# Side-chain substitutions in a minibinder against 6,7-dimethyl-8-ribityllumazine synthase

The target was bacterial 6,7-dimethyl-8-ribityllumazine synthase.

Target sequence: MRGYRAGVASGDQRGGRPPAGAGAGLRVGIVRATWNPEIVDRLAAGARRGLDELGVAETTEVTVPGCFEIPFAAQVLAHSGQVNAIVVIGAVIRGETTHYELVSEGAAHGVMAVQLETGIPVGLGLVTVENTEQATARSEGAGGHNVGEDAAYVAVSMALLARDFPAG

Starting minibinder sequence: SDDDEDLTPEEREQKQKEAQVMQMIEEVYKPLMKELLKTNDVEEIESVIDEFAEQVDILFSLLQ

The predicted pose of the binder on its target:
Amino acid sequence: MRGYRAGVASGDQRGGRPPAGAGAGLRVGIVRATWNPEIVDRLAAGARRGLDELGVAETTEVTVPGCFEIPFAAQVLAHSGQVNAIVVIGAVIRGETTHYELVSEGAAHGVMAVQLETGIPVGLGLVTVENTEQATARSEGAGGHNVGEDAAYVAVSMALLARDFPAG
Amino acid sequence: SDDDEDLTPEEREQKQKEAQVMQMIEEVYKPLMKELLKTNDVEEIESVIDEFAEQVDILFSLLQ
Repeated sequence: MRGYRAGVASGDQRGGRPPAGAGAGLRVGIVRATWNPEIVDRLAAGARRGLDELGVAETTEVTVPGCFEIPFAAQVLAHSGQVNAIVVIGAVIRGETTHYELVSEGAAHGVMAVQLETGIPVGLGLVTVENTEQATARSEGAGGHNVGEDAAYVAVSMALLARDFPAG
Repeated sequence: SDDDEDLTPEEREQKQKEAQVMQMIEEVYKPLMKELLKTNDVEEIESVIDEFAEQVDILFSLLQ
């Protein structure tokens, strides 16, 4: 299925997920928020399902109270030398989260800053939605749509890309 | 999304308060991060982050 590298310019199919087992040997950090635990548990289950399929055996998990604290923990893990990628997990639901815009923007901008500063890719398993129904729709079980699962695949895909094209 | 007629004086004042609170949060953030970068102990990391979160909650209450 890849008689020549998946990267041939004219038929690039590398936009899909990495194959099963492709994450073997990677060390992945997981930062999860405590707020909105039902949704966060579903997202985290999705992320672990993705990491398991990718063959990632070494994970380090840090729990934080809310999404605004996610970049803080991500920065610590990214500087630790212990991880090749990070998956962040959290839910910000309007009406149930005080200062929705500050929290959602702070979390997203902070994670971007960590990636740029450290070069450690971060898969963004943050759900920022208007209500719980939207959050549930983005945190489905196996075979459904799960933003945490997607984030695990993104984090590993970016770590593999960085390994193949080191910054210098 | 933003253009010349989008902010009232009250909205502008609220944005200024938000910026001040975010600056105060940054001043709490910096010394705690320096301390955390010296440890790989997950329990210690989580404990200091809980302290940060408590201070963030206090500072966000100024935006009421």

All structures and binding effects were computed, and none was measured.

## The hydrophobic faces of the binder helices

The first design substituted L to A at position 36, in binder helix 1, and predicted binding was greatly reduced. L36 had rested against target F72 and V76, whereas the variant could not be placed reliably on the target. Shortening the side chain probably left a gap in the hydrophobic interface. The starting design remained the parent sequence.

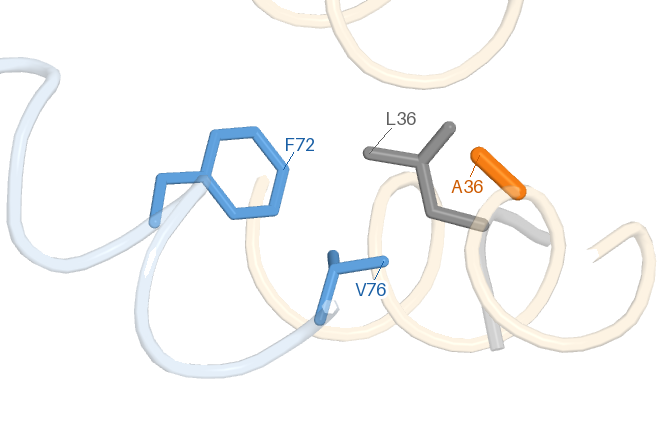
L to A at position 36, overlaid on the parent pose, with the old side chain gray, the new one orange and target F72 and V76 blue. Each close-up shows one of several predicted models, with close polar atoms joined by dashes; only those that persist from model to model count as bonds in the text.

Substituting F to T at position 60, in helix 2, was predicted to be a severe impairment. F60 had contacted target F68, H99 and L102, with a hydrogen bond from its backbone to H99. No dependable binding mode emerged with threonine, which is presumably too small and polar to replace the ring.

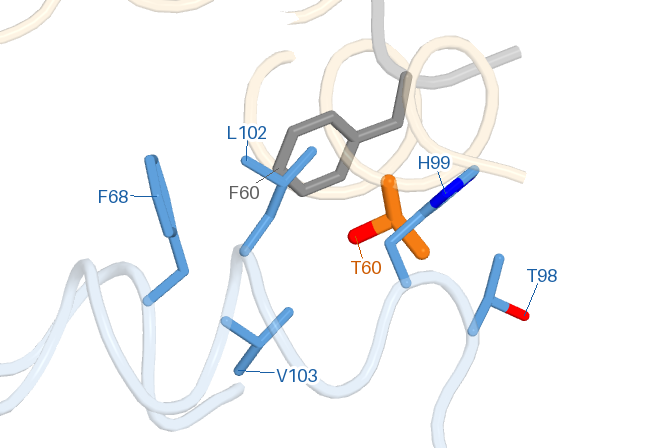
F to T at position 60, overlaid on the parent pose near target F68, H99 and L102.

The variant with Y to L at position 29 and I to L at position 45 showed much poorer modelled binding. In helix 1, Y29 had met target F72 and hydrogen-bonded to Q75, while I45 in helix 2 had touched target V76. The new complex was uncertain. Leucine lacks tyrosine's hydroxyl and branches differently from isoleucine, so either substitution could have been responsible.

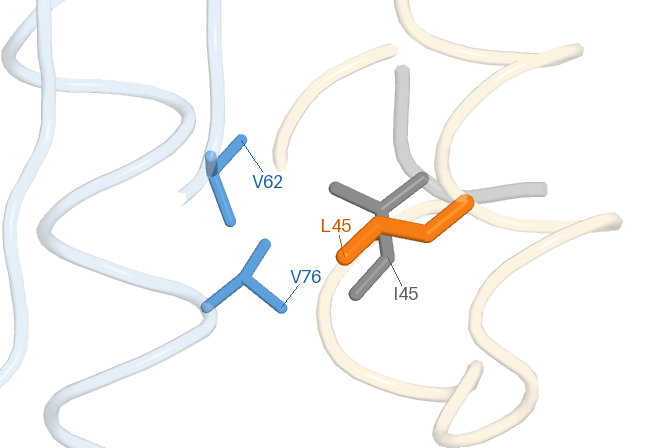
I to L at position 45, overlaid on the parent pose near target V62 and V76.

The predicted affinity conferred by Q to E at position 20 and V to A at position 56 fell far below that of the parent sequence. Q20 in helix 1 had no persistent target contact, but V56 in helix 2 had lain against target F68. Reduced cover of that ring may explain why no reliable complex emerged, although the added charge was not tested separately.

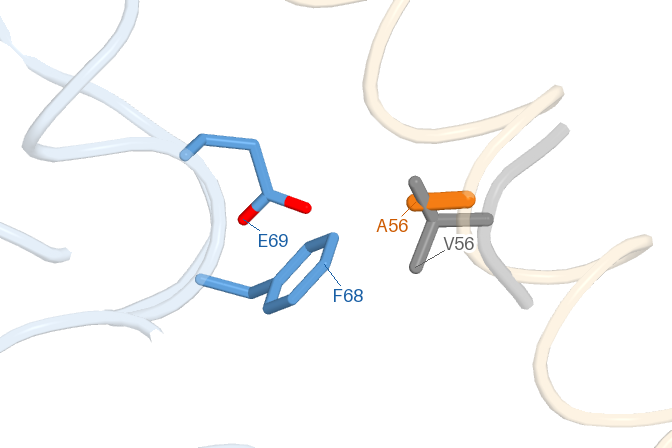
V to A at position 56, beside target F68 and E69.

## Helix 1, outside and inside the interface

After Q to A at position 23, in helix 1, predicted binding improved. Neither residue made lasting contact with the target, so the contacts did not explain the gain, though alanine may have stabilized the helix. This design became the parent sequence.

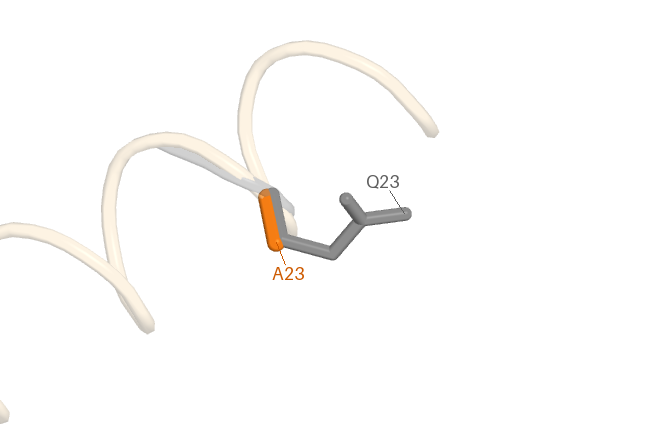
Q to A at position 23, with no target residue near enough to be drawn.

Repeating L to A at position 36, now alongside A23, produced a large computed impairment. Without the leucine against target F72 and V76, the binder again had no well-defined placement. A23 evidently did not make up for the missing bulk.

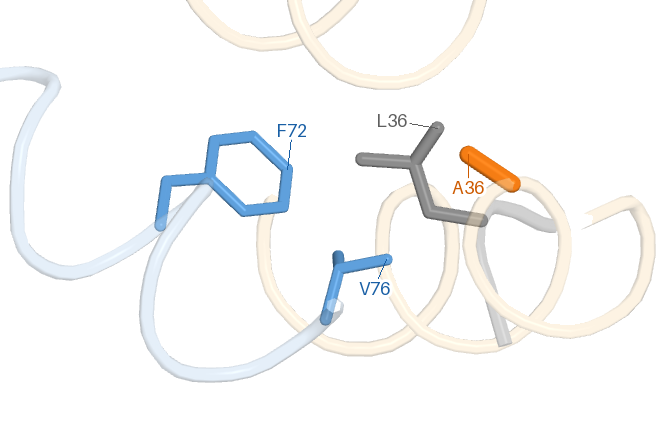
L to A at position 36, overlaid on the parent pose near target F72 and V76.

## The loops and the margins of the interface

The variant with V to I at position 48 and Q to D at position 64 showed essentially unchanged predicted binding. Position 48, in helix 2, engaged the target consistently with neither side chain. At the binder's C terminus, Q64 had only grazed target T98 and H99, whereas D64 hydrogen-bonded to H99. Such a bond may add little where water competes for it. Neither substitution was kept.

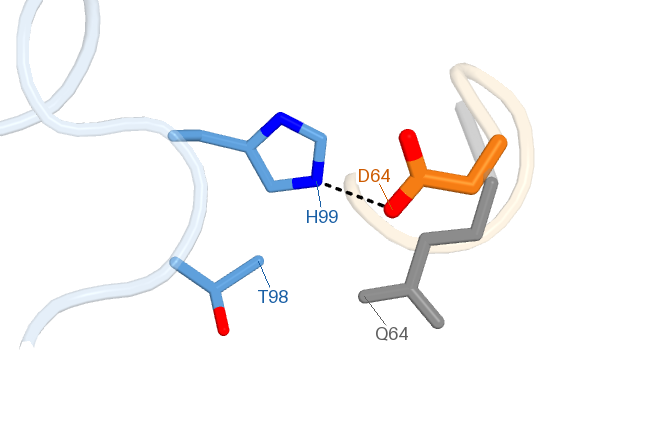
Q to D at position 64, beside target T98 and H99.

The modelled affinity conferred by N to M at position 40 and D to N at position 50 trailed that of the parent sequence by a wide margin. N40, in the loop between the helices, had contacted target Q82, and D50 in helix 2 had brushed target P65. The variant's placement was unreliable. Losing a polar loop residue or a negative charge could each have contributed.

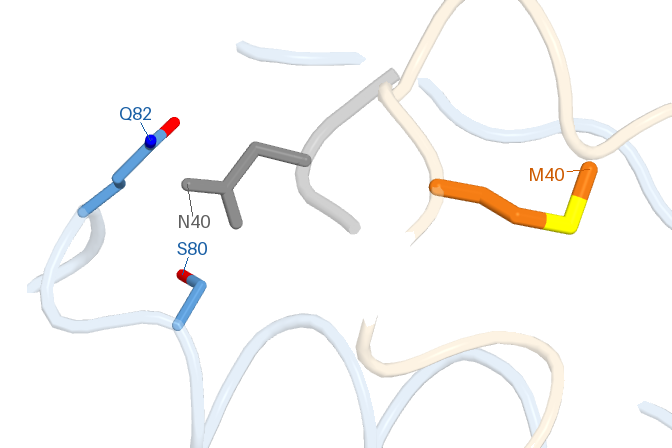
N to M at position 40, overlaid on the parent pose near target S80 and Q82.

Predicted binding was reduced after M to W at position 22, in helix 1. Both residues lay against target F68, so the larger side chain gained no new partner. Flexible methionine may have fitted this surface more easily than a rigid indole.

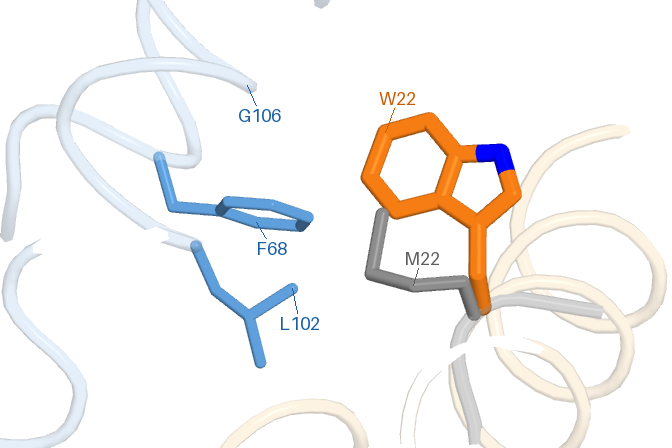
M to W at position 22, beside target F68, L102 and G106.

Substituting E to L at position 18, also in helix 1, was a predicted impairment. Leucine preserved the contact with target L102, but elsewhere binder E46 no longer packed against target T63, and the backbone of binder F60 lost its hydrogen bond to target H99. A small shift of the binder may have outweighed any benefit of pairing two leucines.

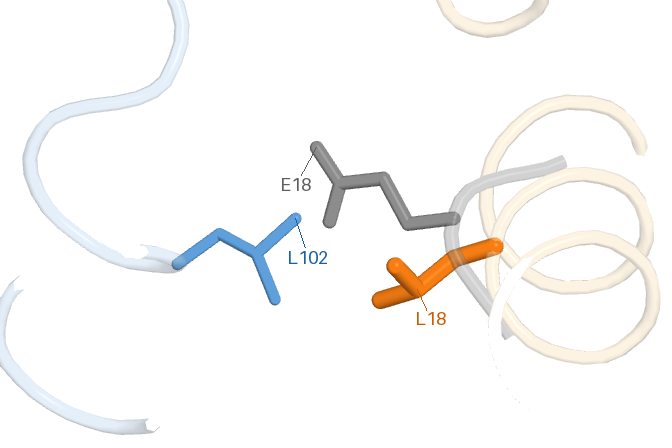
E to L at position 18, beside target L102.

## The surface around target F72

The predicted affinity conferred by L to A at position 36 and V to I at position 48 far exceeded that of the parent sequence. A36 still touched target F72 but no longer reached V76, and I48 now met F72, which V48 had not steadily done. Binder E46 gained a hydrogen bond to target T63, while binder V42 lost contact with target V62.

Because A36 had fared badly in the same background with V48, the isoleucine accounted for the reversal. Yet I48 had brought no gain alongside L36 and D64. The positions therefore appeared coupled, with alanine perhaps opening space that the longer isoleucine filled from the other helix. This design became the parent sequence.

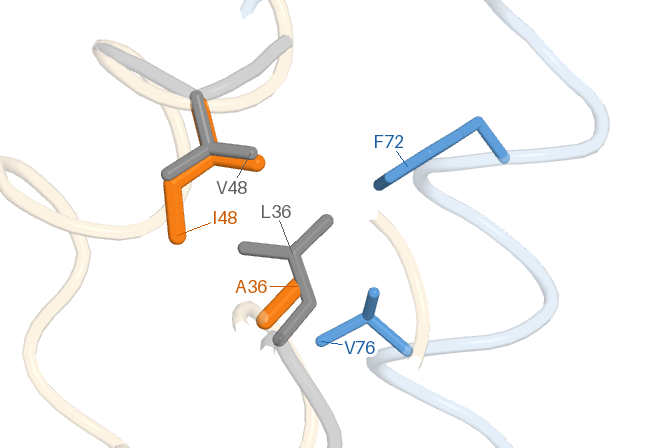
L to A at position 36 and V to I at position 48, beside target F72 and V76.

After E to F at position 18 and Y to I at position 29, computed binding dropped sharply. Binder E18 had contacted target L102, and binder Y29 had lain against target F72 and Q75, hydrogen-bonding to the latter. No trustworthy complex was obtained. Both designs lacking Y29 thus fared badly, suggesting a role for its ring and hydroxyl, although each carried a second substitution.

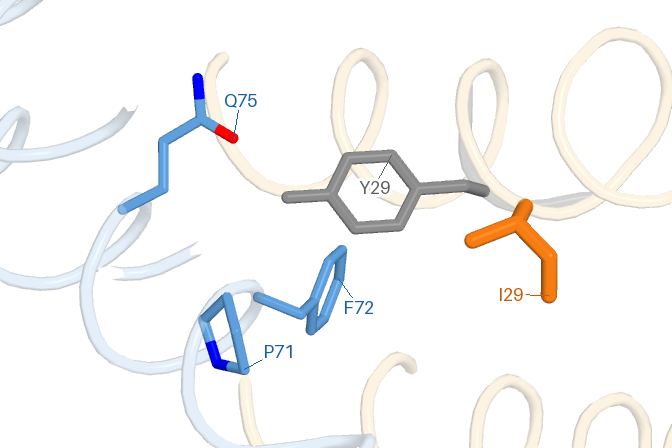
Y to I at position 29, beside target P71, F72 and Q75.

Substituting A to W at position 36 was predicted to be a major impairment. Tryptophan contacted target V76 and S80 instead of F72, and binder E46 lost its recently gained hydrogen bond to target T63. With I48 present, the indole probably had too little room near F72.

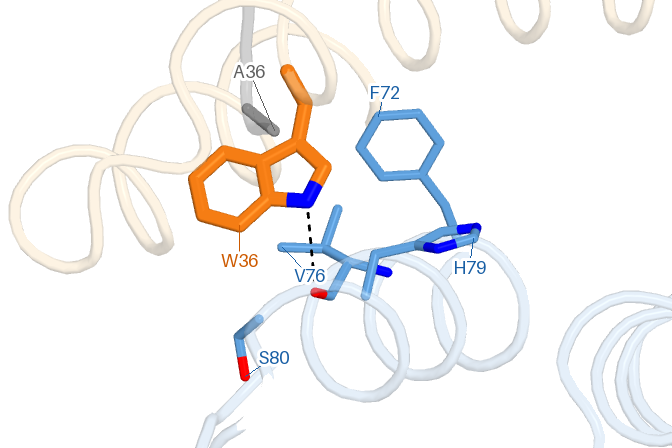
A to W at position 36, beside target F72, V76, H79 and S80.

## The middle of helix 2 and its neighbours

The variant with D to F at position 50 showed about the same modelled binding as the parent sequence and was not kept. Phenylalanine settled against target P65, which aspartate had only skimmed, but binder E46 lost a hydrogen bond to target T63. These effects may have cancelled.

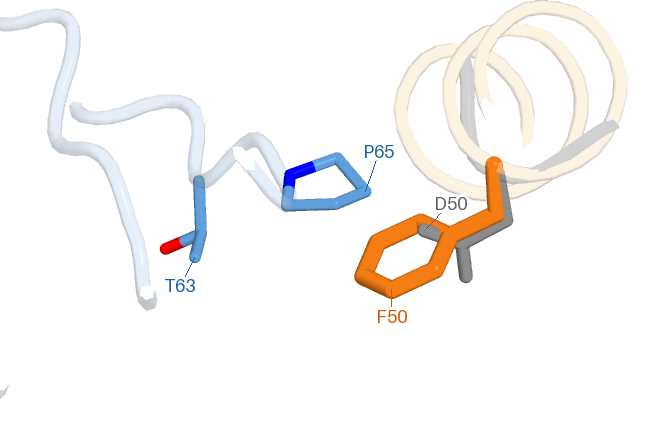
D to F at position 50, beside target T63 and P65.

The expected affinity conferred by F to N at position 52 lagged far behind that of the parent sequence. F52 had spanned target F68, E69 and F72, and the variant had no convincing bound arrangement. A small polar amide was presumably a poor partner for the target's aromatic rings.

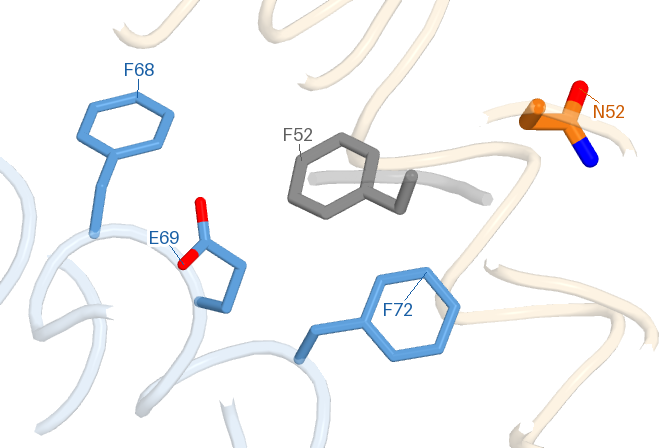
F to N at position 52, overlaid on the parent pose near target F68, E69 and F72.

Predicted binding weakened after L to I at position 32, in helix 1, and F to L at position 52. Both new residues still touched target F72, but L52 did not reach F68 or E69. Binder I48 also lost F72 and binder E46 lost a hydrogen bond to target T63, although binder V42 regained target V62. Leucine may have preserved more of the ring's hydrophobic role than asparagine, but its effect could not be separated from that of I32.

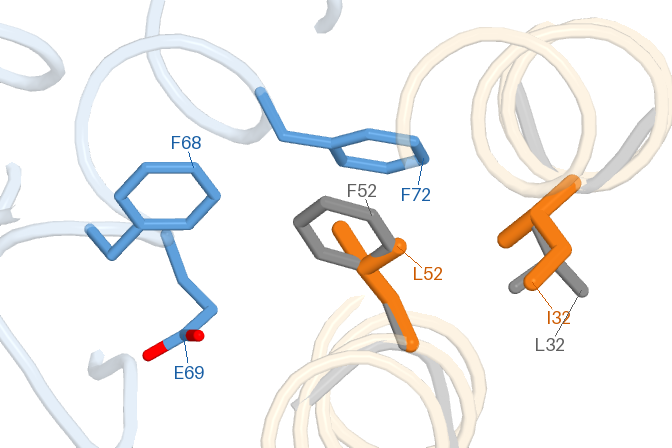
F to L at position 52 and L to I at position 32, beside target F68, E69 and F72.

## The interface as a whole

The best design carried Q to A at position 23, L to A at position 36 and V to I at position 48. Its interface was modelled with confidence, and its predicted binding was far better than that of the starting design.

Final sequence: SDDDEDLTPEEREQKQKEAQVMAMIEEVYKPLMKEALKTNDVEEIESIIDEFAEQVDILFSLLQ

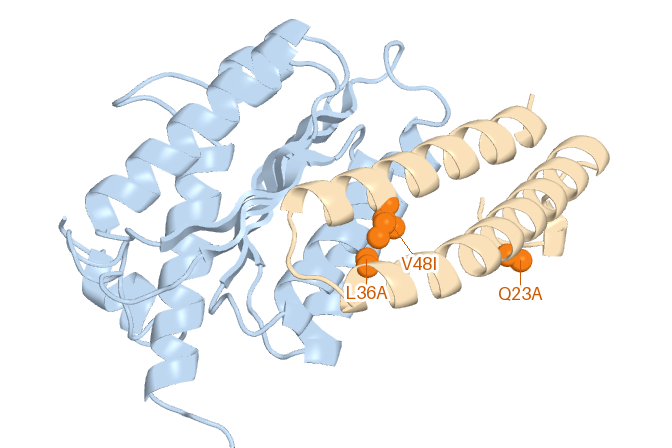
The final complex, with the target pale blue, the binder pale orange and side chains that differ from the start as orange spheres.

The predictions favored close hydrophobic cover of target F68, F72 and V76. Binder M22, I25 and V56 met F68, binder L32, M33, I48 and I49 surrounded F72, and binder M33 and I45 covered V76. Phenylalanine was preferred at binder position 52, which bridged F68 and F72, and at position 60, which reached F68, H99 and L102. The best design also retained side chains able to hydrogen-bond, with binder Y29, N40 and E46 paired to target Q75, Q82 and T63 respectively, although their individual contributions were not isolated. Away from the interface, alanine was favored at binder position 23.

Binder positions 36 and 48 were best chosen together, with alanine at 36 favored only when isoleucine occupied 48. The predictions argued against small polar residues at binder positions 52 and 60, tryptophan at 22 or 36, and leucine at 18. Overall, they favored side chains of complementary size around target F72 over simply adding bulk or hydrophobicity.